# Shaping a minibinder against a peptidase M20 protein

The target was Peptidase M20 domain-containing protein C757.05c from Schizosaccharomyces pombe.

Target sequence: GPLNFGYLSWGQHSILEQDSVQLISHQSLLPAGDNLISLHKSLVEIESLGGNEVNVSDFLKSYLESKGLTVELQRVSSNPTVRDNVYAYLGSQRNTKVVLTSHIDTVNPFLPYYIEGDKIHGRGSCDAKSSVAAQIFAMLELMSEGKVQEGDLSLLFVVGEEIDGIGMKTVANKLNADWEVAIFGEPTENKLGVGHKGNFRFDVYAHGKACHSGYPQEGFSAIEFLLRQCVKLMDTDLPKSKLLGPSTINIGTIEGGAAANILAAEAKAEVFIRVAEDIETIRDIAEDLFDTEHSEIKVIQYSPPQYLDYDIPGMDTVVLAYATDIPYLSDRKMKIYLFGPGSIREAHGPNEYVTFSQLFEGLNGYKRMVMYNLR

Starting minibinder: DKVEIEVTYNGRTREYYFETPEKAIRFIKMLLRRFAKRGAKEVTITVTSEDPEELERLAEEIKEALEELGYKSVEITVEGNKVTITAKE

Co-folded model of the target and the binder:
């Protein structure tokens, strides 16, 4: 195929001596040796589905030690399998100004590594082994350039992000390392994530007193009550977030009653509010409407909106629709960024990929973000 | 007619943005009733609007709401296109 000679401009990535006389698509044009692309390939080829991360953790320990870093494996669990987070830094100073972090597990199913045109395919090639590889090379390049030293920068790679969050939860509770800035890697198309809306999901159970519909004064309609309260909720003007846009209200289901000639003794609604601002006030509104003598509310999901730092000049921004491990560290007094190669739209699908240019742009983005925050 | 409102209660400051002053007033009145129920001793509201007549009207409505809730000291300070209302028990 039309393999772009542009990857030949990737600095230390020499054309392999077997850049053959055939320019046919069956030839590998991957640079030989130890570079961003070869690291990315190694990571993607190691299967690390959630719960089965040990091989990638062991690989990272050996790789990072070979680069002169101090590496700690943080045991998350031993049963049914060993699962270790990886924390790496220069020298003996475990507390650093900046930490680059991403996850090393992937979603199901495993997809094999291959290159097609400018796309690097494989499970985890985008989410999030692209970020892992780019973060590692950001640190290695800054080290070789003399721009970071002991105490400046660390790497943190965690298990379980796609399934249970146990890796970052264990970091939050037991790693005992302090940072001023955390840069989380996820597919953001190399743009700074500014945040995402919160989720407030709850069920409402309304209670009435059944009676013949011809004598409504002898009962109380649960359906009528529930409908009136739902309309009041939908008519409530919730504030907008300048950054995240409006909160939205969805009455997803509503049900109740036994028959047309009987006042309904019971009714239920399922409500989902995507929260842009002030989840506590929104909860109070819902409780005022629905936690009454005629009904009660059952909270199913209650997570506030996430706001992130995006103060790096010249970098584009994006509002994100997906969740991350960030909430486990959100109570700490530090800056938190979200940034990484590739698109979430491709990441969990059957055709996951990242492009060569996205990887190198991500590497340069991480270096820029680190240097900005070390000023 | 866009209205920005900043509310400080119990040491916490929150910003709100509304498309119209009518939406802003409905929300703020509801919010102030909740603060009063929680026993708030001091509430500070800052309203920002490009329309001076709208700003004055919003300030008056907020002051009246606070007085109806039982706050005894309600002071209004004007600074350019902003009005700050401070209510104390």
């Amino acid at each position: 195929g039309p393999l772009n000679f542009g990857y030949l401009s990737w600095g230390q990535h020499s054309i392999l001596e077997q850049d053959s006389v055939q320019l046919i698509s069956h030839q590998s044009l991957l640079p030989a040796g130890d570079n961003l692309i070869s690291l990315h390939k190694s990571l993607v080829e190691i299967e690390s589905l959630g719960g089965n991360e040990v091989n990638v953790s062991d690989f990272l320990k050996s790789y990072l030690e070979s680069k002169g870093l101090t590496v700690e494996l943080q045991r998350v669990s031993s049963n049914p399998t060993v699962r270790d987070n990886v924390y790496a830094y220069l020298g003996s100073q475990r507390n650093t100004k900046v930490v680059l972090t991403s996850h090393i597990d992937t979603v199901n199913p495993f997809l094999p590594y291959y290159i097609e045109g400018d796309k690097i395919h494989g499970r985890g090639s985008c989410d999030a082994k692209s970020s892992v590889a780019a973060q590692i090379f950001a640190m290695l390049e800054l080290m070789s350039e003399g721009k970071v030293q002991e105490g400046d920068l660390s790497l943190l790679f965690v298990v379980g992000e796609e399934i249970d969050g146990i890796g970052m939860k264990t970091v939050a509770n037991k790693l005992n390392a302090d940072w001023e800035v955390a840069i989380f890697g996820e597919p953001t198309e190399n743009k700074l994530g500014v945040g995402h809306k919160g989720n407030f999901r709850f069920d409402v159970y309304a209670h009435g007193k059944a009676c013949h519909s011809g004598y409504p004064q002898e009962g109380f309609s649960a359906i009528e009550f529930l409908l009136r309260q739902c309309v009041k909720l939908m008519d409530t003007d919730l504030p907008k977030s300048k950054l995240l846009g409006p909160s939205t209200i969805n009455i997803g289901t509503i049900e109740g009653g036994a028959a047309a000639n009987i006042l309904a003794a019971e009714a239920k609604a399922e409500v989902f509010i995507r929260v842009a601002e002030d989840i506590e006030t929104i909860r109070d509104i819902a409780e005022d409407l629905f936690d009454t003598e005629h009904s009660e509310i059952k909270v199913i999901q209650y997570s506030p909106p996430q706001y992130l730092d995006y103060d790096i000049p010249g970098m584009d921004t994006v509002v994100l629709a997906y969740a991350t491990d960030i909430p486990y560290l959100s109570d700490r007094k530090m800056k938190i960024y979200l940034f990484g190669p590739g698109s979430i739209r491709e990441a969990h699908g059957p055709n996951e990929y990242v492009t060569f240019s996205q990887l190198f742009e991500g590497l340069n983005g991480y270096k820029r973000m680190v240097m900005y925050n070390l000023r | 007619d866009k209205v920005e409102i900043e509310v400080t209660y119990n040491g916490r400051t929150r910003e709100y943005y509304f498309e119209t002053p009518e939406k802003a007033i409905r929300f703020i009145k509801m919010l102030l009733r909740r603060f009063a129920k929680r026993g708030a001793k001091e509430v500070t509201i800052t309203v920002t609007s490009e329309d001076p007549e709208e700003l004055e009207r919003l300030a008056e409505e907020i002051k009246e709401a606070l007085e109806e809730l039982g706050y005894k000291s309600v002071e209004i300070t004007v600074e350019g296109n902003k009005v700050t209302i401070t209510a104390k028990e």

All structures and changes in binding described here were predicted by computer rather than measured in the lab.

## The binder's second strand and first helix

In the first step, variant R12Y/Y16N behaved as a predicted binder just as poor as the start. Both edits sat on the second strand, trading a positive charge for a ring and a ring for a small amide. Neither design docked convincingly, and the start remained the current lead.

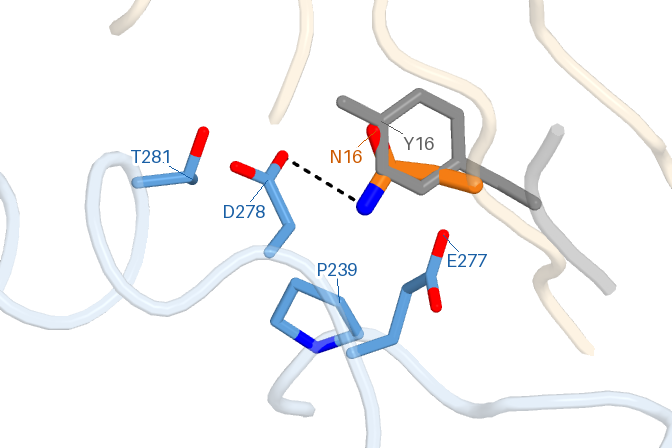
Y16N near target P239, E277, D278 and T281, with the old side chain gray, the new one orange and target residues blue. Each close-up shows one of several predicted models, with close polar atoms joined by dashes; only those that persist from model to model count as bonds in the text.

Next came K23R/R34V, with no predicted change from the current lead. Keeping one positive charge on the first helix and replacing another with valine still left the binder without a reliable placement, so neither edit was kept.

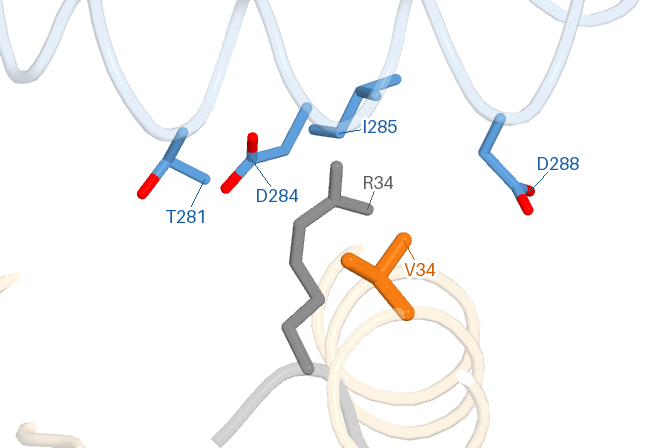
R34V beside target T281, D284, I285 and D288.

In the model, R14Y/F35L/E68K appeared to leave the design better at binding. It now settled on the target, with Y14 on its second strand lying against the target's loop residues E277 and D278. Neither L35 on the first helix nor K68 on the second made lasting contact. The tyrosine ring may have offered a useful packing surface, but the edits were not tested separately. This became the current lead.

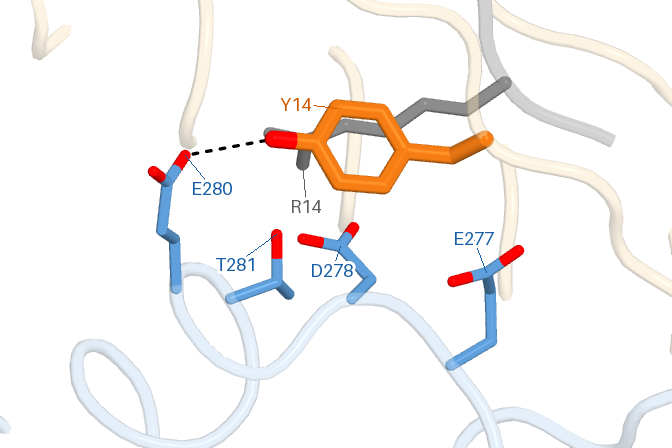
R14Y with target E277, D278, E280 and T281.

Variant R34M/L35I behaved as a compromised binder in the prediction and was dropped. Binder R34 had rested against target D284 and I285 and formed a salt bridge with D288, while L35 had no stable contact. After the edits, the placement became uncertain. Methionine is long but uncharged, so it plausibly suited this acidic target helix less well.

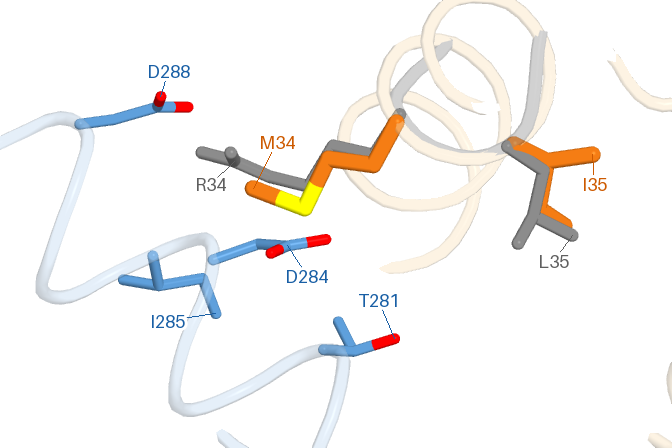
R34M/L35I with target T281, D284, I285 and D288.

The step to F18W/K23S/L35I was a predicted regression from the current lead. Binder K23 had only grazed target D237, and F18 and L35 had no regular partners, yet the variant no longer docked reliably. Those sparse contacts did not explain the loss.

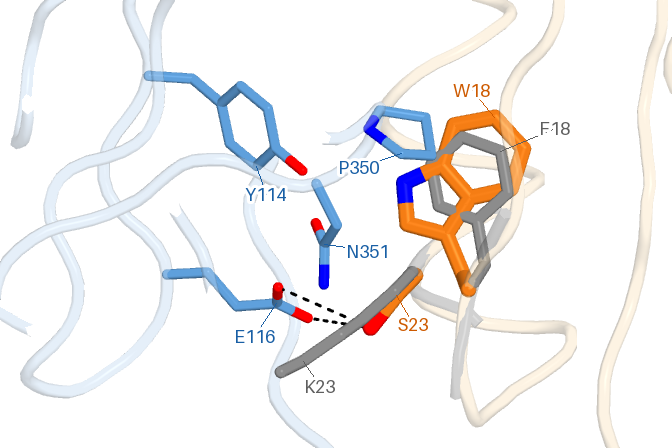
F18W/K23S, with the old binder laid onto the new pose and target Y114, E116, P350 and N351 drawn.

E22R/L35I appeared to leave modelled binding no better or worse, and the current lead stayed. Neither first-helix position engaged the target before or after, and a new salt bridge from binder R12 to target E280 brought no clear benefit. Isoleucine at 35 thus looked tolerable, casting suspicion on its companion edits in the previous two steps.

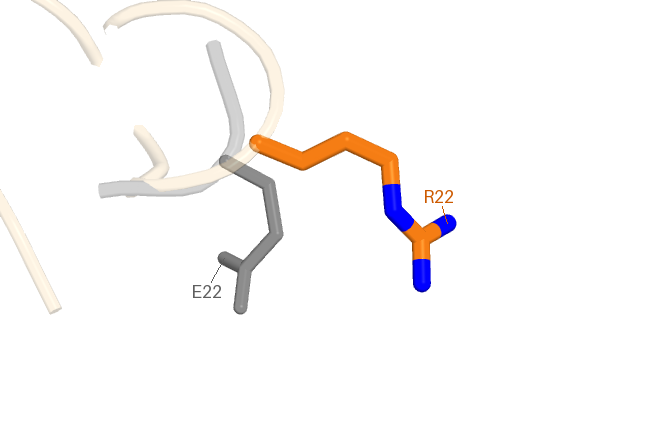
E22R, with no target residue near enough to draw.

Variant Y17E/L35I behaved as a weaker predicted binder and was set aside. On the binder's second strand, Y17 had made a backbone-to-backbone hydrogen bond with target K240 and lain along K240, S241 and K242. Glutamate might seem a natural partner for those lysines, but the variant lost its defined position. The loop probably favored a broad ring over an opposite charge.

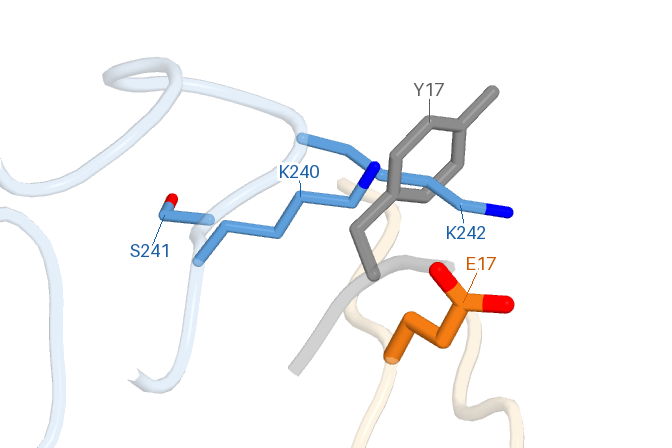
Y17E beside target K240, S241 and K242.

## The helix face opposite target I285

K2E/E22R/R26W/M30I/L35I was a large predicted improvement and became the current lead. On the first helix, R26 had formed a salt bridge with target D237; W26 instead nestled against T236, I285 and L289. Binder I30 kept methionine's contacts with target T281 and I285 and added D284. In a binder loop, E2 gained a salt bridge to target K240, while R22 and I35 stayed uninvolved.

The binder also shifted. Its F18 met target L238 and P239, and its E19 made a backbone hydrogen bond to D237, while its Y14 and E15 lost their contacts with the target's E277–D278 loop. Covering the hydrophobic patch at I285 and L289 was a plausible source of the gain, though no single edit could take the credit.

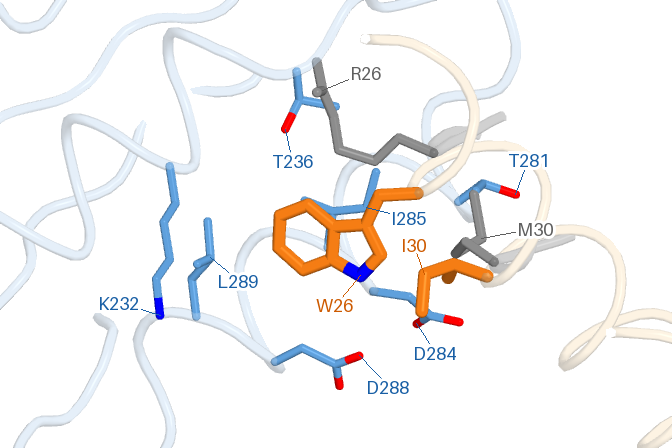
R26W/M30I, with the old binder laid onto the new pose, among target residues including T236, T281, D284, I285 and L289.

In the model, A24S/W26Y appeared to leave the design far better at binding, making it the current lead. Serine at 24 only brushed target D237, as alanine had. Binder Y26 preserved the packing against T236, I285 and L289 and added a hydrogen bond to target D288. Nearby, binder I30 reached D288, and R34 gained a hydrogen bond to target T281 while losing its packing against D284. Tyrosine's ring and hydroxyl may suit a greasy patch with an acidic rim, although the two edits arrived together.

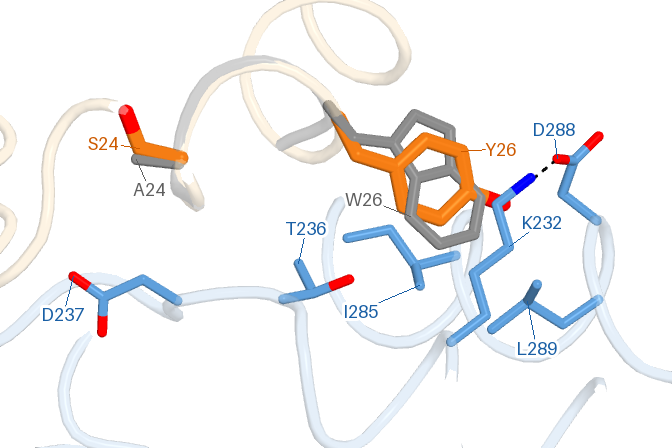
A24S/W26Y with target K232, T236, D237, I285, D288 and L289.

## Around the target's acidic loop

Variant Y16K behaved as a predicted equal of the current lead and was not adopted. Binder Y16 had leaned on target P239 and D278 and hydrogen-bonded to D278. Lysine gave up the proline contact but formed salt bridges with E277 and D278, while binder F27 picked up target L238. Charge pairing apparently made up for the missing ring.

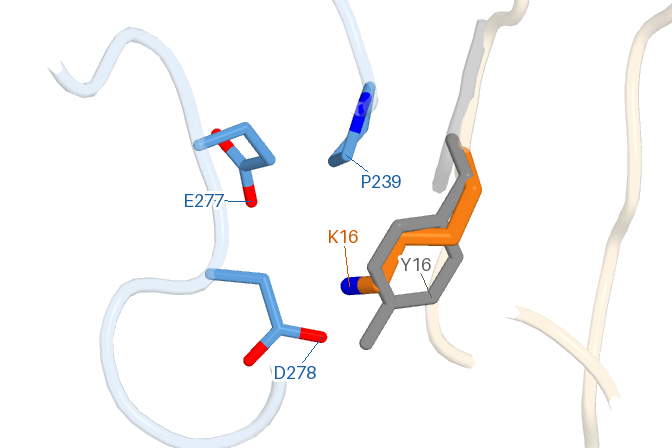
Y16K beside target P239, E277 and D278.

R12E/E15W/K37R brought no appreciable change in computed binding and was left behind. Binder E15 had only skimmed target E277, and tryptophan found no lasting partner. Positions 12 and 37 stayed out of contact, which probably explained the indifference.

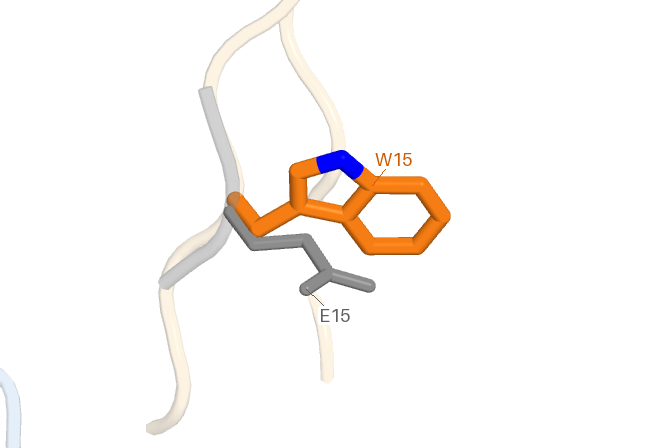
E15W, with no target residue close enough to show.

R12E/Y14R/S24A appeared to leave predicted binding neither better nor worse, so the current lead held. Binder Y14 had drifted out of contact, whereas arginine formed salt bridges with target E277 and D278. Such pairs may gain little when water competes for the charges. Position 12 remained unengaged, and 24 still just grazed target D237. That alanine could return suggested that W26Y had driven the earlier gain.

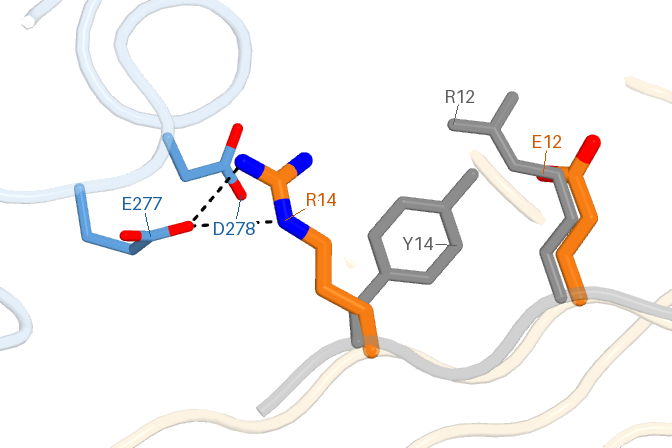
R12E/Y14R with target E277 and D278.

Variant Y16N/E19H/L31K behaved as a severely compromised binder in the model and was discarded. Binder N16 still touched target P239 but hydrogen-bonded to E277 instead of D278. In the binder's loop, H19 kept the backbone bond to target D237 but replaced glutamate's salt bridge to K240 with a hydrogen bond and packing. On the first helix, L31 had lightly touched target D278 and T281; lysine paired with D278 and pressed against T281, while binder R34 lost its packing there. Crowding a charge into this spot may have been costly, as may losing the ring or the salt bridge, but the causes could not be separated.

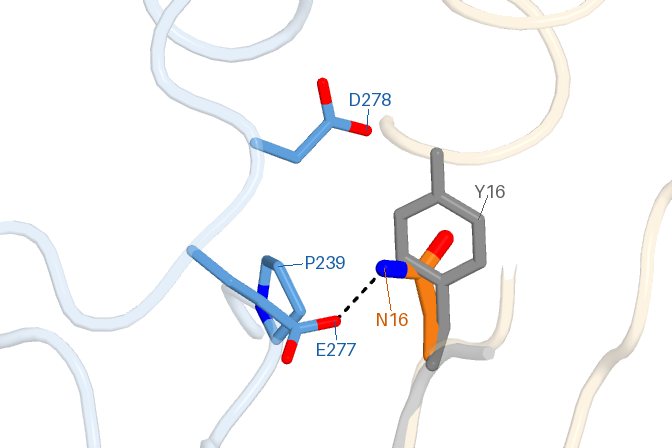
Y16N with target P239, E277 and D278.

R12E/E15T/K37R gave essentially no predicted change from the current lead and was not kept. Threonine lost binder E15's faint contact with target E277, and positions 12 and 37 again had no steady partners, consistent with all three lying at the margins.

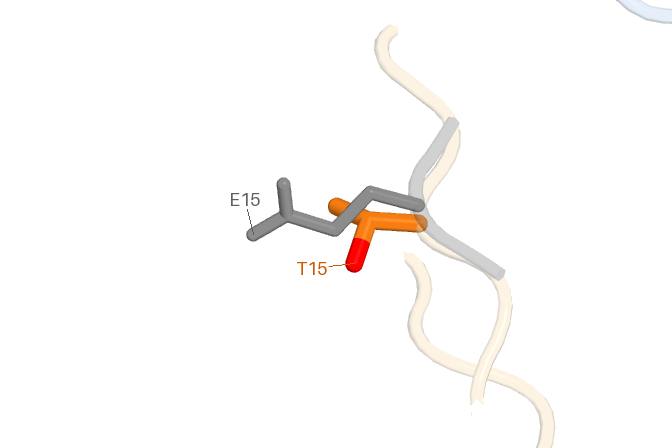
E15T, with no target residue within drawing range.

## The interface as a whole

The best design came from the A24S/W26Y step and carried K2E/R14Y/E22R/A24S/R26Y/M30I/F35I/E68K relative to the start. It was predicted to bind far better than that starting design, through a confidently modelled interface.

Its sequence: DEVEIEVTYNGRTYEYYFETPRKSIYFIKILLRRIAKRGAKEVTITVTSEDPEELERLAEEIKEALEKLGYKSVEITVEGNKVTITAKE

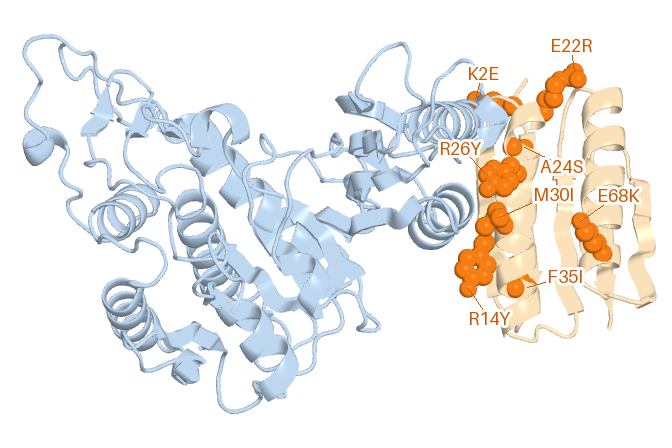
The final complex, with the target pale blue, the binder pale orange and side chains that differ from the start as orange spheres.

The predictions favored a binder helix that covered the target's I285 patch with Y26, F27 and I30, ideally with a hydrogen-bonding ring at 26. Beside these, binder R33, R34 and R38 supplied positive charges for target D278, E280, D284 and D288. Along the target's D237–K242 loop, the favored arrangement combined rings at binder 16, 17 and 18, backbone hydrogen bonds involving binder Y17, E19, T20 and K23, and an acidic side chain at 19 facing target K240.

Lysine was an acceptable alternative at binder 16, and positions 12, 14, 15, 24 and 37 tolerated the substitutions tried on the best design. Although the evidence came from combined edits, the predictions argued against glutamate at 17, removing the charge at 34, pairing F18W with K23S, and especially Y16N/E19H/L31K. Extra salt bridges to the target's acidic loop were not enough to improve predicted binding; the model favored close packing with complementary charges around it.